A Three-Helix Minibinder on the Deamidase CheD

Target, probable chemoreceptor glutamine deamidase CheD from Bacillota (possibly one domain of it): MDVLQVKIADLQAARNSGLLITVGLGSCLGVSLYDAQNKVAGLAHILLADSKPFKENGRFGNPAKFVDTAIPLLMKKMTALGGIPEKFVAKIAGGSQIFYSANNLSNIGEKNIKAARKILDFYQVPIVGEDVGGNYGRTMRLFVNSGRVLISTAGKGEREI
Starting binder, a minibinder of 81 residues: QERYERSRDARDAFEQAMAIFTDAYAPYIIYGDDDERAKEFRKLFREFKSAVKKGNFEKLAKLLKELQKLIKEIAEARKSQ

Co-folded model of the target and the binder:
């Protein structure tokens, strides 16, 4: 079984078989999309909620960094593999706040979660599982053949969402 | 046997350290935009990877404090503009 690492500010799609994995979800948000009928899976590791300020100041760079640009890009990649957007379901994980709880940089995780709910609702993609918030890190694993998602946290074992 | 337990503990430590580091990385992207701060951040990241590989949790805790200080300094500099 092929293992595909989704790095920070990156996204990947796969069809039929494989394991998509992303490590180090703090305030970052892991978003999975899945078409169970066609066995097309996608996983994104997203940093920030909104690309607009970064487009305006010339620091946009990579569309996978932002919720509002990463999710439609991931949907497009999945469609290229034969996925049908009307069949996509989403699962989300991360959006925590580990060491910024008392800092004026707080709520990045909350902003990512909120933005993901808004844009997934816009594209009519239901969120069917989630493990978000808190003050700990997460690893997200997505099995391409089934759409199963396992979340692990150091010292807390694994759980399915 | 002992290596299995150490492997599991090291993986857990690595995954937690990556989550902490990525939690700091997003504010750096928001506020960091000069060569000195980008250079400082990359230096901390190299030391961080080394400390994770060695399982040196005392050094990881120290690096986390340094990272918090750097992000705070970046945010304060932006606030005054």
């Amino acid at each position: 079984m092929d293992v595909l690492q989704v790095k920070i500010a990156d996204l990947q799609a796969a069809r039929n078989s494989g394991l998509l994995i992303t490590v180090g979800l703090g305030s970052c948000l892991g978003v999975s999309l899945y078409d169970a009928q066609n066995k097309v899976a996608g996983l994104a590791h997203i940093l920030l909620a909104d690309s607009k300020p970064f487009k305006e100041n010339g620091r946009f760079g990579n569309p996978a960094k932002f919720v509002d640009t990463a999710i439609p890009l991931l949907m497009k990649k999945m469609t290229a593999l034969g996925g049908i957007p009307e069949k996509f379901v989403a699962k989300i994980a991360g959006g925590s706040q580990i060491f910024y709880s008392a800092n004026n940089l707080s709520n990045i995780g909350e902003k990512n979660i909120k933005a993901a709910r808004k844009i997934l609702d816009f594209y009519q993609v239901p969120i069917v599982g989630e493990d978000v918030g808190g003050n700990y890190g997460r690893t997200m694993r997505l099995f391409v053949n089934s759409g199963r998602v396992l979340i692990s946290t150091a010292g807390k074992g694994e759980r399915e969402i | 046997q002992e290596r299995y337990e150490r492997s599991r503990d090291a993986r857990d430590a690595f995954e937690q350290a990556m989550a902490i580091f990525t939690d700091a990385y997003a504010p750096y992207i928001i506020y960091g935009d000069d060569d000195e701060r980008a250079k400082e951040f990359r230096k901390l990241f190299r030391e961080f990877k080394s400390a994770v590989k060695k399982g040196n949790f005392e050094k990881l805790a120290k690096l986390l404090k340094e990272l918090q200080k750097l992000i705070k300094e970046i945010a304060e500099a932006r606030k005054s503009q």

CheD proteins deamidate selected glutamines on bacterial chemoreceptors. The part of the target considered here is built from several segments. Val23, Gly24 and Leu25 lie on a strand that runs into a loop of Gly26, Ser27 and Cys28, with His45 on a strand close by. Leu47 and Leu48 sit in a loop, as do Ser96 to Phe99 and Ser101 to Ser106, while Ile108 belongs to a helix. Thr139 and Arg141 form a strand at another edge. The surface therefore offers greasy side chains, exposed backbone and a few charges. Everything said below about structure and binding is read from computed models, and nothing has been measured in the laboratory.

The starting binder has no pose that the model places with confidence, so the earlier contacts of its residues cannot be stated. It serves as the first working design.

The first variant carries two substitutions, Arg3 to Phe in the loop at the binder's beginning and Thr22 to Asp in its first helix. It ranks better than the start and becomes the working design. In the model, Asp22 hydrogen-bonds to the backbone of target Gly26, Ser27 and Cys28 and to the side chain of His45, and it lies against Leu25. Phe3 finds no lasting partner on the target. A small acidic side chain probably suits this cluster of polar groups, although the two substitutions are not tested apart.

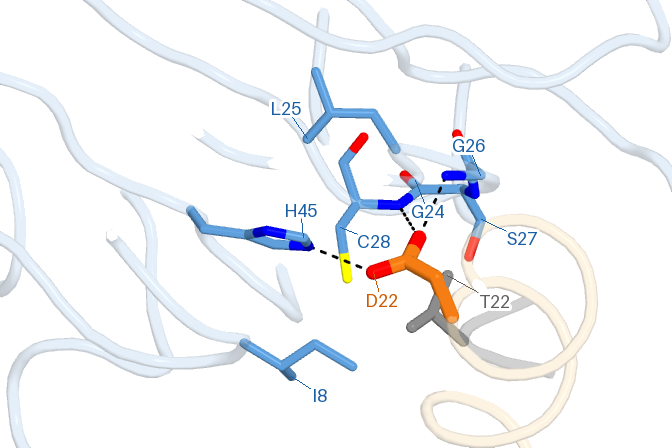
Thr22 to Asp on the binder, with the old side chain gray, the new one orange, and target residues including Gly26, Ser27, Cys28 and His45 blue. These views use one predicted model apiece and draw its polar contacts as dashes; only those that persist from model to model count as bonds in the text.

Next come Asp23 to Glu and Pro27 to Glu, both in the first helix. Asp23 hydrogen-bonds to the backbone of target Ile98 and Phe99 and rests against both residues; Pro27 touches Ile108. The pair is predicted to be helpful, and both substitutions are kept. Glu23 holds the same backbone bonds and now also reaches Ser27 and Gln97, while Glu27 stays by Ile108 and adds a hydrogen bond to Ser106. The extra length of Glu23 may account for its wider reach, but the gain belongs to the pair.

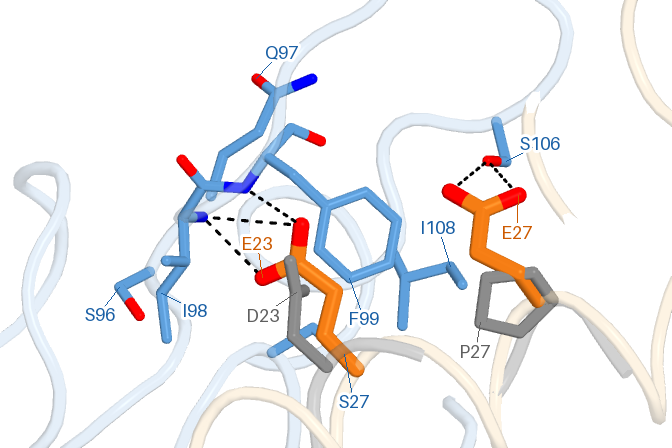
Asp23 to Glu and Pro27 to Glu on the binder, near target residues Gln97, Ile98, Phe99, Ser106 and Ile108.

A third variant changes Glu23 to Asn and Gly32 to Glu. Glu23 has the contacts just described, and Gly32, near the end of the first helix, only grazes target Arg59. The modelled interaction gets much weaker, and the working design is unchanged. Asn23 keeps Phe99 but loses the backbone bonds, and Glu32 makes no more of Arg59 than glycine does. Farther off, the salt bridge from binder Glu15 to target Arg141 disappears. Losing the negative charge at position 23 is a likely contributor, as both acids tried there keep the backbone bonds.

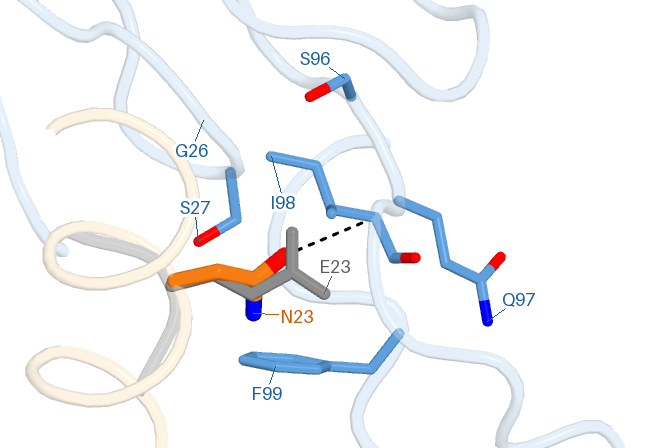
Glu23 to Asn on the binder, near target residues Ser27, Gln97, Ile98 and Phe99.

Asp12 to Ser and Ala19 to Arg are then tried together in the first helix. Asp12 touches target Ala154 and hydrogen-bonds to the backbone of Gly155; Ala19 sits against Gly24. By the model this variant is far less likely to bind, and it is set aside. Its pose is too uncertain to supply new contacts. A long, charged arginine probably fits poorly where a small alanine meets a glycine, but the loss of Asp12 could matter as well.

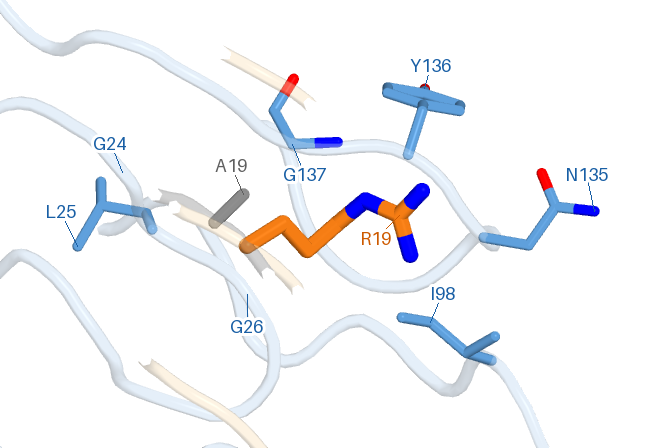
Ala19 to Arg on the binder, near target residues Gly24, Leu25, Ile98 and Gly137.

Position 19 changes again in the next variant, Ala19 to Leu, this time with Tyr31 to Leu. Ala19 still faces target Gly24, and Tyr31, late in the first helix, lies against Leu105. The pair is predicted to destabilize the complex severely, so neither substitution is carried forward. The model again gives no dependable placement. Leucine is greasy rather than charged, so bulk at position 19 is a plausible problem, though the missing tyrosine may share the blame.

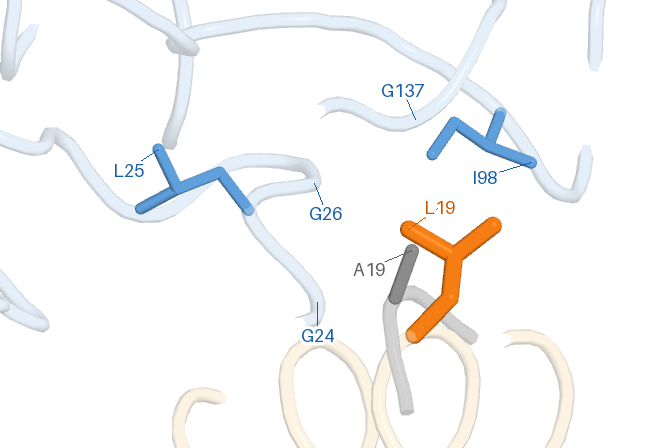
Ala19 to Leu on the binder, near target residues Gly24, Leu25, Ile98 and Gly137.

Another variant pairs Met18 to Val with Ala26 to Leu. Met18 covers target Val23, and Ala26 nestles between Leu47 and Ile108. This variant ranks far worse, leaving the working design as it was. No trustworthy pose remains to show what the new residues do. Greasy contacts alone might have favored leucine at position 26, so the result hints that space there is short, but the shortened side chain at position 18 is an equally open explanation.

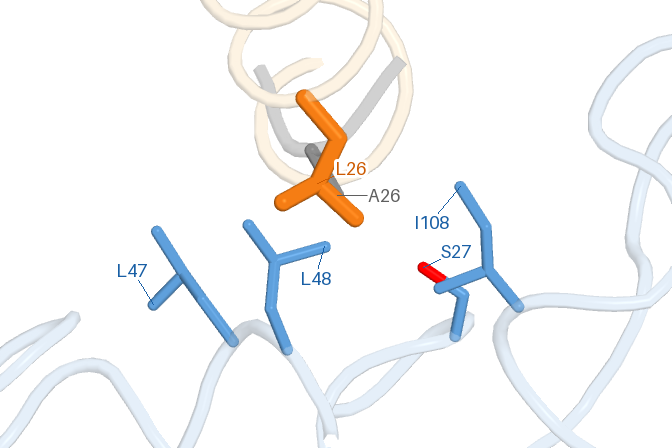
Ala26 to Leu on the binder, near target residues Leu47, Leu48 and Ile108.

Asp22 to Glu and Ala26 to Arg follow. Asp22 keeps its hydrogen bonds to the backbone of target Gly26, Ser27 and Cys28 and to His45, and Ala26 its place by Leu47 and Ile108. The combination is predicted to be very harmful and is dropped. With no confident pose, the fate of those bonds is unknown. Glutamate preserves the charge but is longer than aspartate, and arginine brings both size and charge to a greasy spot; either may be at fault.

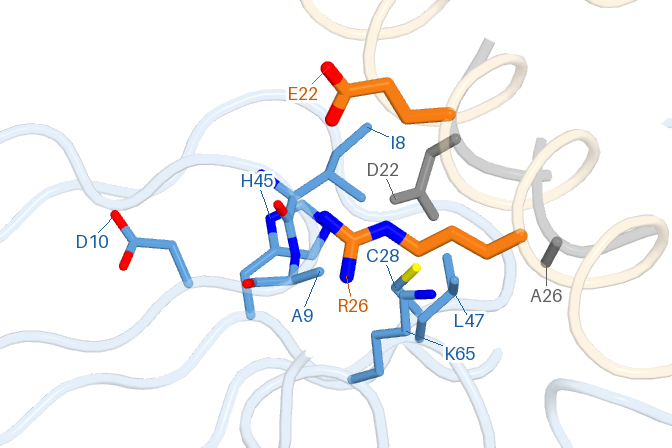
Asp22 to Glu and Ala26 to Arg, laid onto the earlier design's pose, near target residues Cys28, His45, Leu47 and Lys65.

The next variant replaces Tyr4 with Leu and Glu27 with Ile. Tyr4, in the opening loop, has no lasting contact with the target, whereas Glu27 hydrogen-bonds to Ser106 and touches Ile108. The modelled interaction gets stronger, and both substitutions enter the working design. Ile27 gives up the Ser106 bond and lies against Phe99, while Leu4 remains without a partner. Elsewhere Tyr31 gains a hydrogen bond to the backbone of Leu105, although Glu15 loses its salt bridge with Arg141. A greasy side chain beside Phe99 offers a reasonable explanation, not an isolated one.

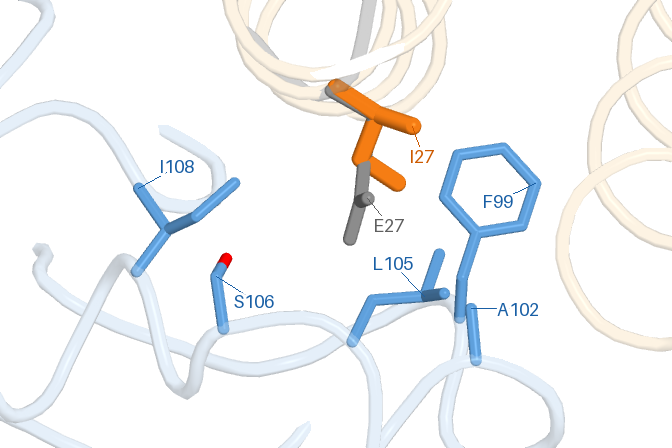
Glu27 to Ile on the binder, near target residues Phe99, Leu105, Ser106 and Ile108.

Ala19 to Met and Ala26 to Arg come next as a pair. The two alanines occupy the same places as before, one at target Gly24 and the other by Leu47 and Ile108. The variant is much less likely to bind, by the model, and the working design stands. Once more the pose is not dependable. Both substitutions put a larger side chain where a small one sits close to the target, so crowding is the simplest inference, without showing which position matters more.

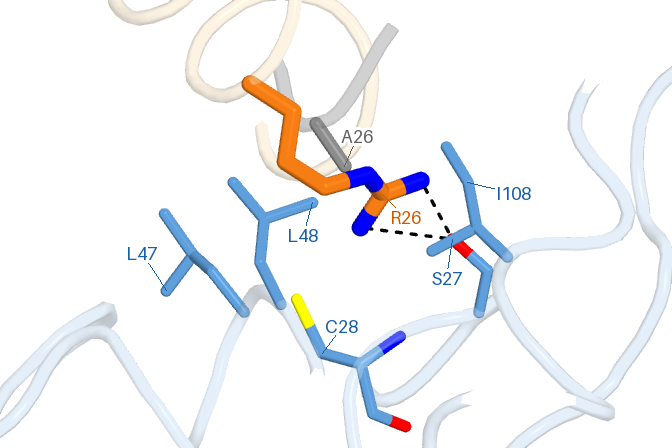
Ala26 to Arg on the binder, near target residues Ser27, Leu47, Leu48 and Ile108.

Two neighboring acids are then replaced, Asp22 with Asn and Glu23 with Leu. Asp22 bonds to the backbone of target Gly26, Ser27 and Cys28 and to His45; Glu23 bonds to the backbone of Ser27, Ile98 and Phe99. The result ranks far worse, and both acids stay. Asn22 keeps only one hydrogen bond here, to the backbone of Gly24, and Leu23 merely touches Phe99. Removing two negative charges from a site rich in polar backbone probably costs a good deal, but the share of each is unknown.

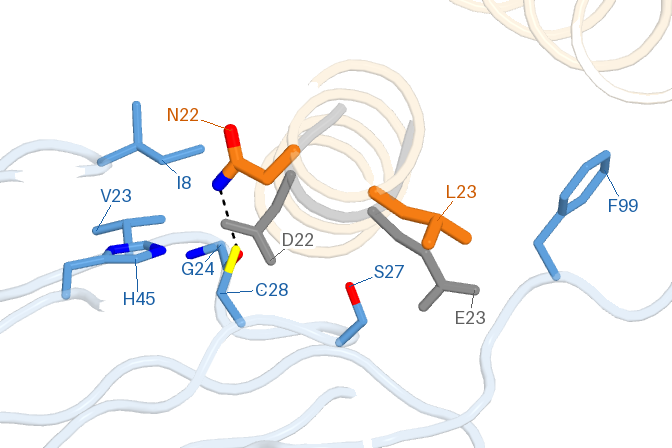
Asp22 to Asn and Glu23 to Leu on the binder, near target residues Gly24, Ser27, Cys28, His45 and Phe99.

Attention moves to the binder's third helix with Gln68 to Gly and Glu76 to Lys. Gln68 lies against target Phe99, and Glu76 has no lasting contact. The pair is predicted to stabilize the complex, and it is carried forward. Gly68 scarcely meets Phe99, and Lys76 still faces no partner. Glu15, however, recovers its salt bridge with Arg141. The local contacts do not explain the improvement.

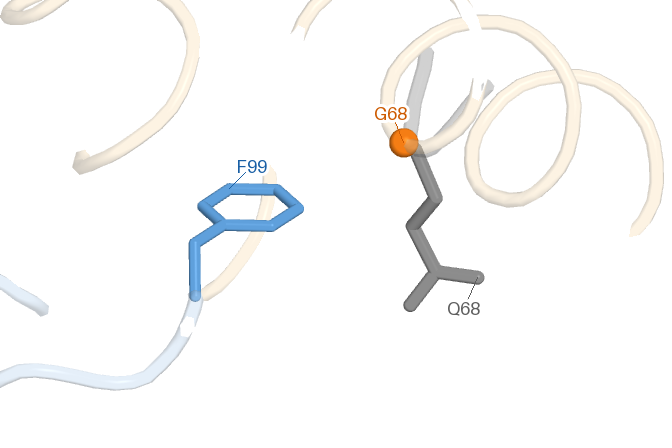
Gln68 to Gly on the binder, near target residue Phe99.

A variant with Ile29 to Glu and Ser80 to Ala tests a greasy position in the first helix and a quiet one in the third. Ile29 covers target Leu47, Leu48 and Phe54, and its backbone hydrogen-bonds to Arg59; Ser80 has no steady contact. The pair is predicted to be harmless, ranking about level with the working design, and is not adopted. Glu29 loses Leu48 and Phe54 but forms salt bridges with Arg59 and Lys65. Gained charge pairing may roughly offset the lost greasy contact.

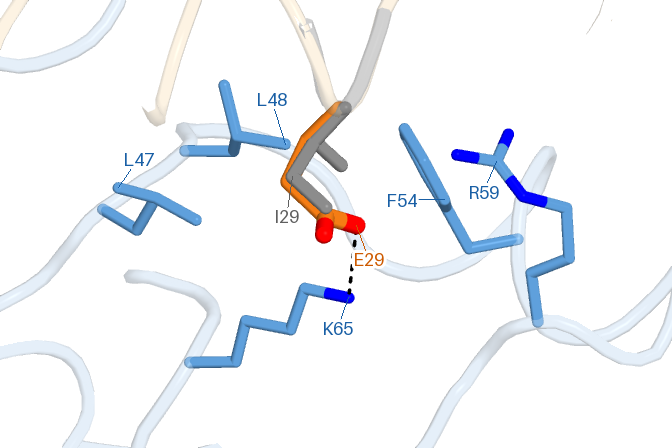
Ile29 to Glu on the binder, near target residues Leu47, Leu48, Phe54, Arg59 and Lys65.

Phe14 to Met and Ala26 to Pro are next. Phe14 rests on target Val23, and Ala26 touches Leu47 and Ile108. The modelled interaction gets far weaker, and both original residues are retained. Met14 has no steady contact, while Pro26 meets Leu48 and Ile108. The Glu15 salt bridge to Arg141 is lost too, despite a new Tyr31 bond to Ser106. Proline tends to disturb the middle of a helix, which may contribute alongside the lost aromatic contact.

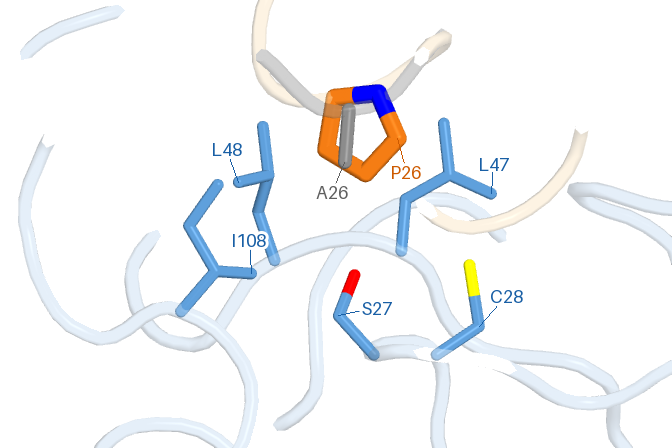
Ala26 to Pro on the binder, near target residues Leu47, Leu48 and Ile108.

A subtler pair is Tyr31 to Phe and Ile71 to Leu. Tyr31 lies against target Leu105 and Ser106 and hydrogen-bonds to the backbone of Ser106; Ile71, in the third helix, touches Phe99. Even so, the variant is predicted to be strongly harmful and goes no further. Phe31 keeps Leu105 but lacks the hydroxyl needed for the hydrogen bond, and Leu71 still meets Phe99. The missing hydroxyl is a likely factor, though the change at position 71 is not excluded.

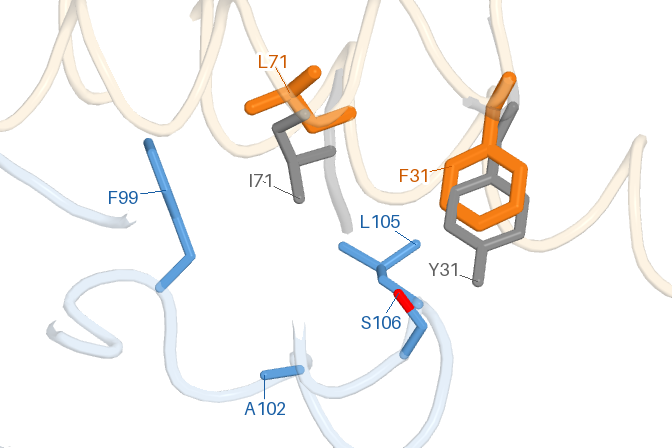
Tyr31 to Phe and Ile71 to Leu on the binder, near target residues Phe99, Leu105 and Ser106.

Ile29 to Val is paired with Arg78 to Ala. Ile29 has the greasy contacts and backbone bond already described, and Arg78, in the third helix, lies along target Leu105. The variant ranks worse, and the working design keeps both residues. Val29 preserves every contact of isoleucine, but Ala78 no longer reaches Leu105, and the salt bridge from binder Asp33 to Arg59 is also gone. The shorter side chain at position 78 is the more visible loss, though not a proven cause.

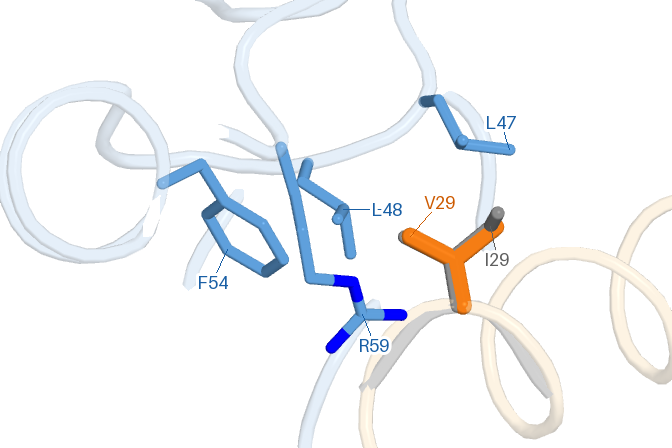
Ile29 to Val on the binder, near target residues Leu47, Leu48, Phe54 and Arg59.

The best design overall is thus the one that took in Gln68 to Gly and Glu76 to Lys. It ranks far better than the start, and its predicted interface is confident.

Best design: QEFLERSRDARDAFEQAMAIFDEAYAIYIIYGDDDERAKEFRKLFREFKSAVKKGNFEKLAKLLKELGKLIKEIAKARKSQ

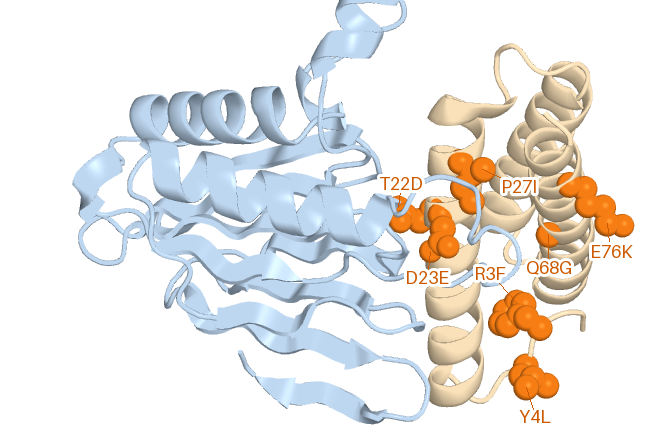
The whole complex of the best design, with the target pale blue, the binder pale orange, and the side chains that differ from the start as orange spheres.

Taken together, the predictions favor a binder whose first helix carries most of the interface. Position 22 seems to want aspartate, for the backbone of target Gly26 to Cys28 and for His45; the longer glutamate and the uncharged asparagine both appear only in failing pairs. Position 23 favors an acid, with glutamate in the best design, to meet the backbone of Ile98 and Phe99. Positions 19 and 26 favor alanine: every replacement tried ranks far worse, always with a partner substitution, so small size there is a strong hint and not a proof.

Around these, greasy side chains suit the target's own greasy patches: Phe14 and Met18 at Val23, Ile27 at Phe99, and Ile29 at Leu47, Leu48 and Phe54. Position 29 may also accept glutamate, given Arg59 and Lys65 nearby. Tyrosine is favored at position 31, where it offers both an aromatic ring for Leu105 and a hydroxyl for the backbone of Ser106. In the third helix, Ile71, Ile74 and Arg78 support the contacts with Phe99 and Leu105. The predictions advise against bulk at positions 19 and 26, against removing the acids at 22 and 23, and against reading too much into positions 3, 4 and 76, which accompany better rankings without touching the target steadily.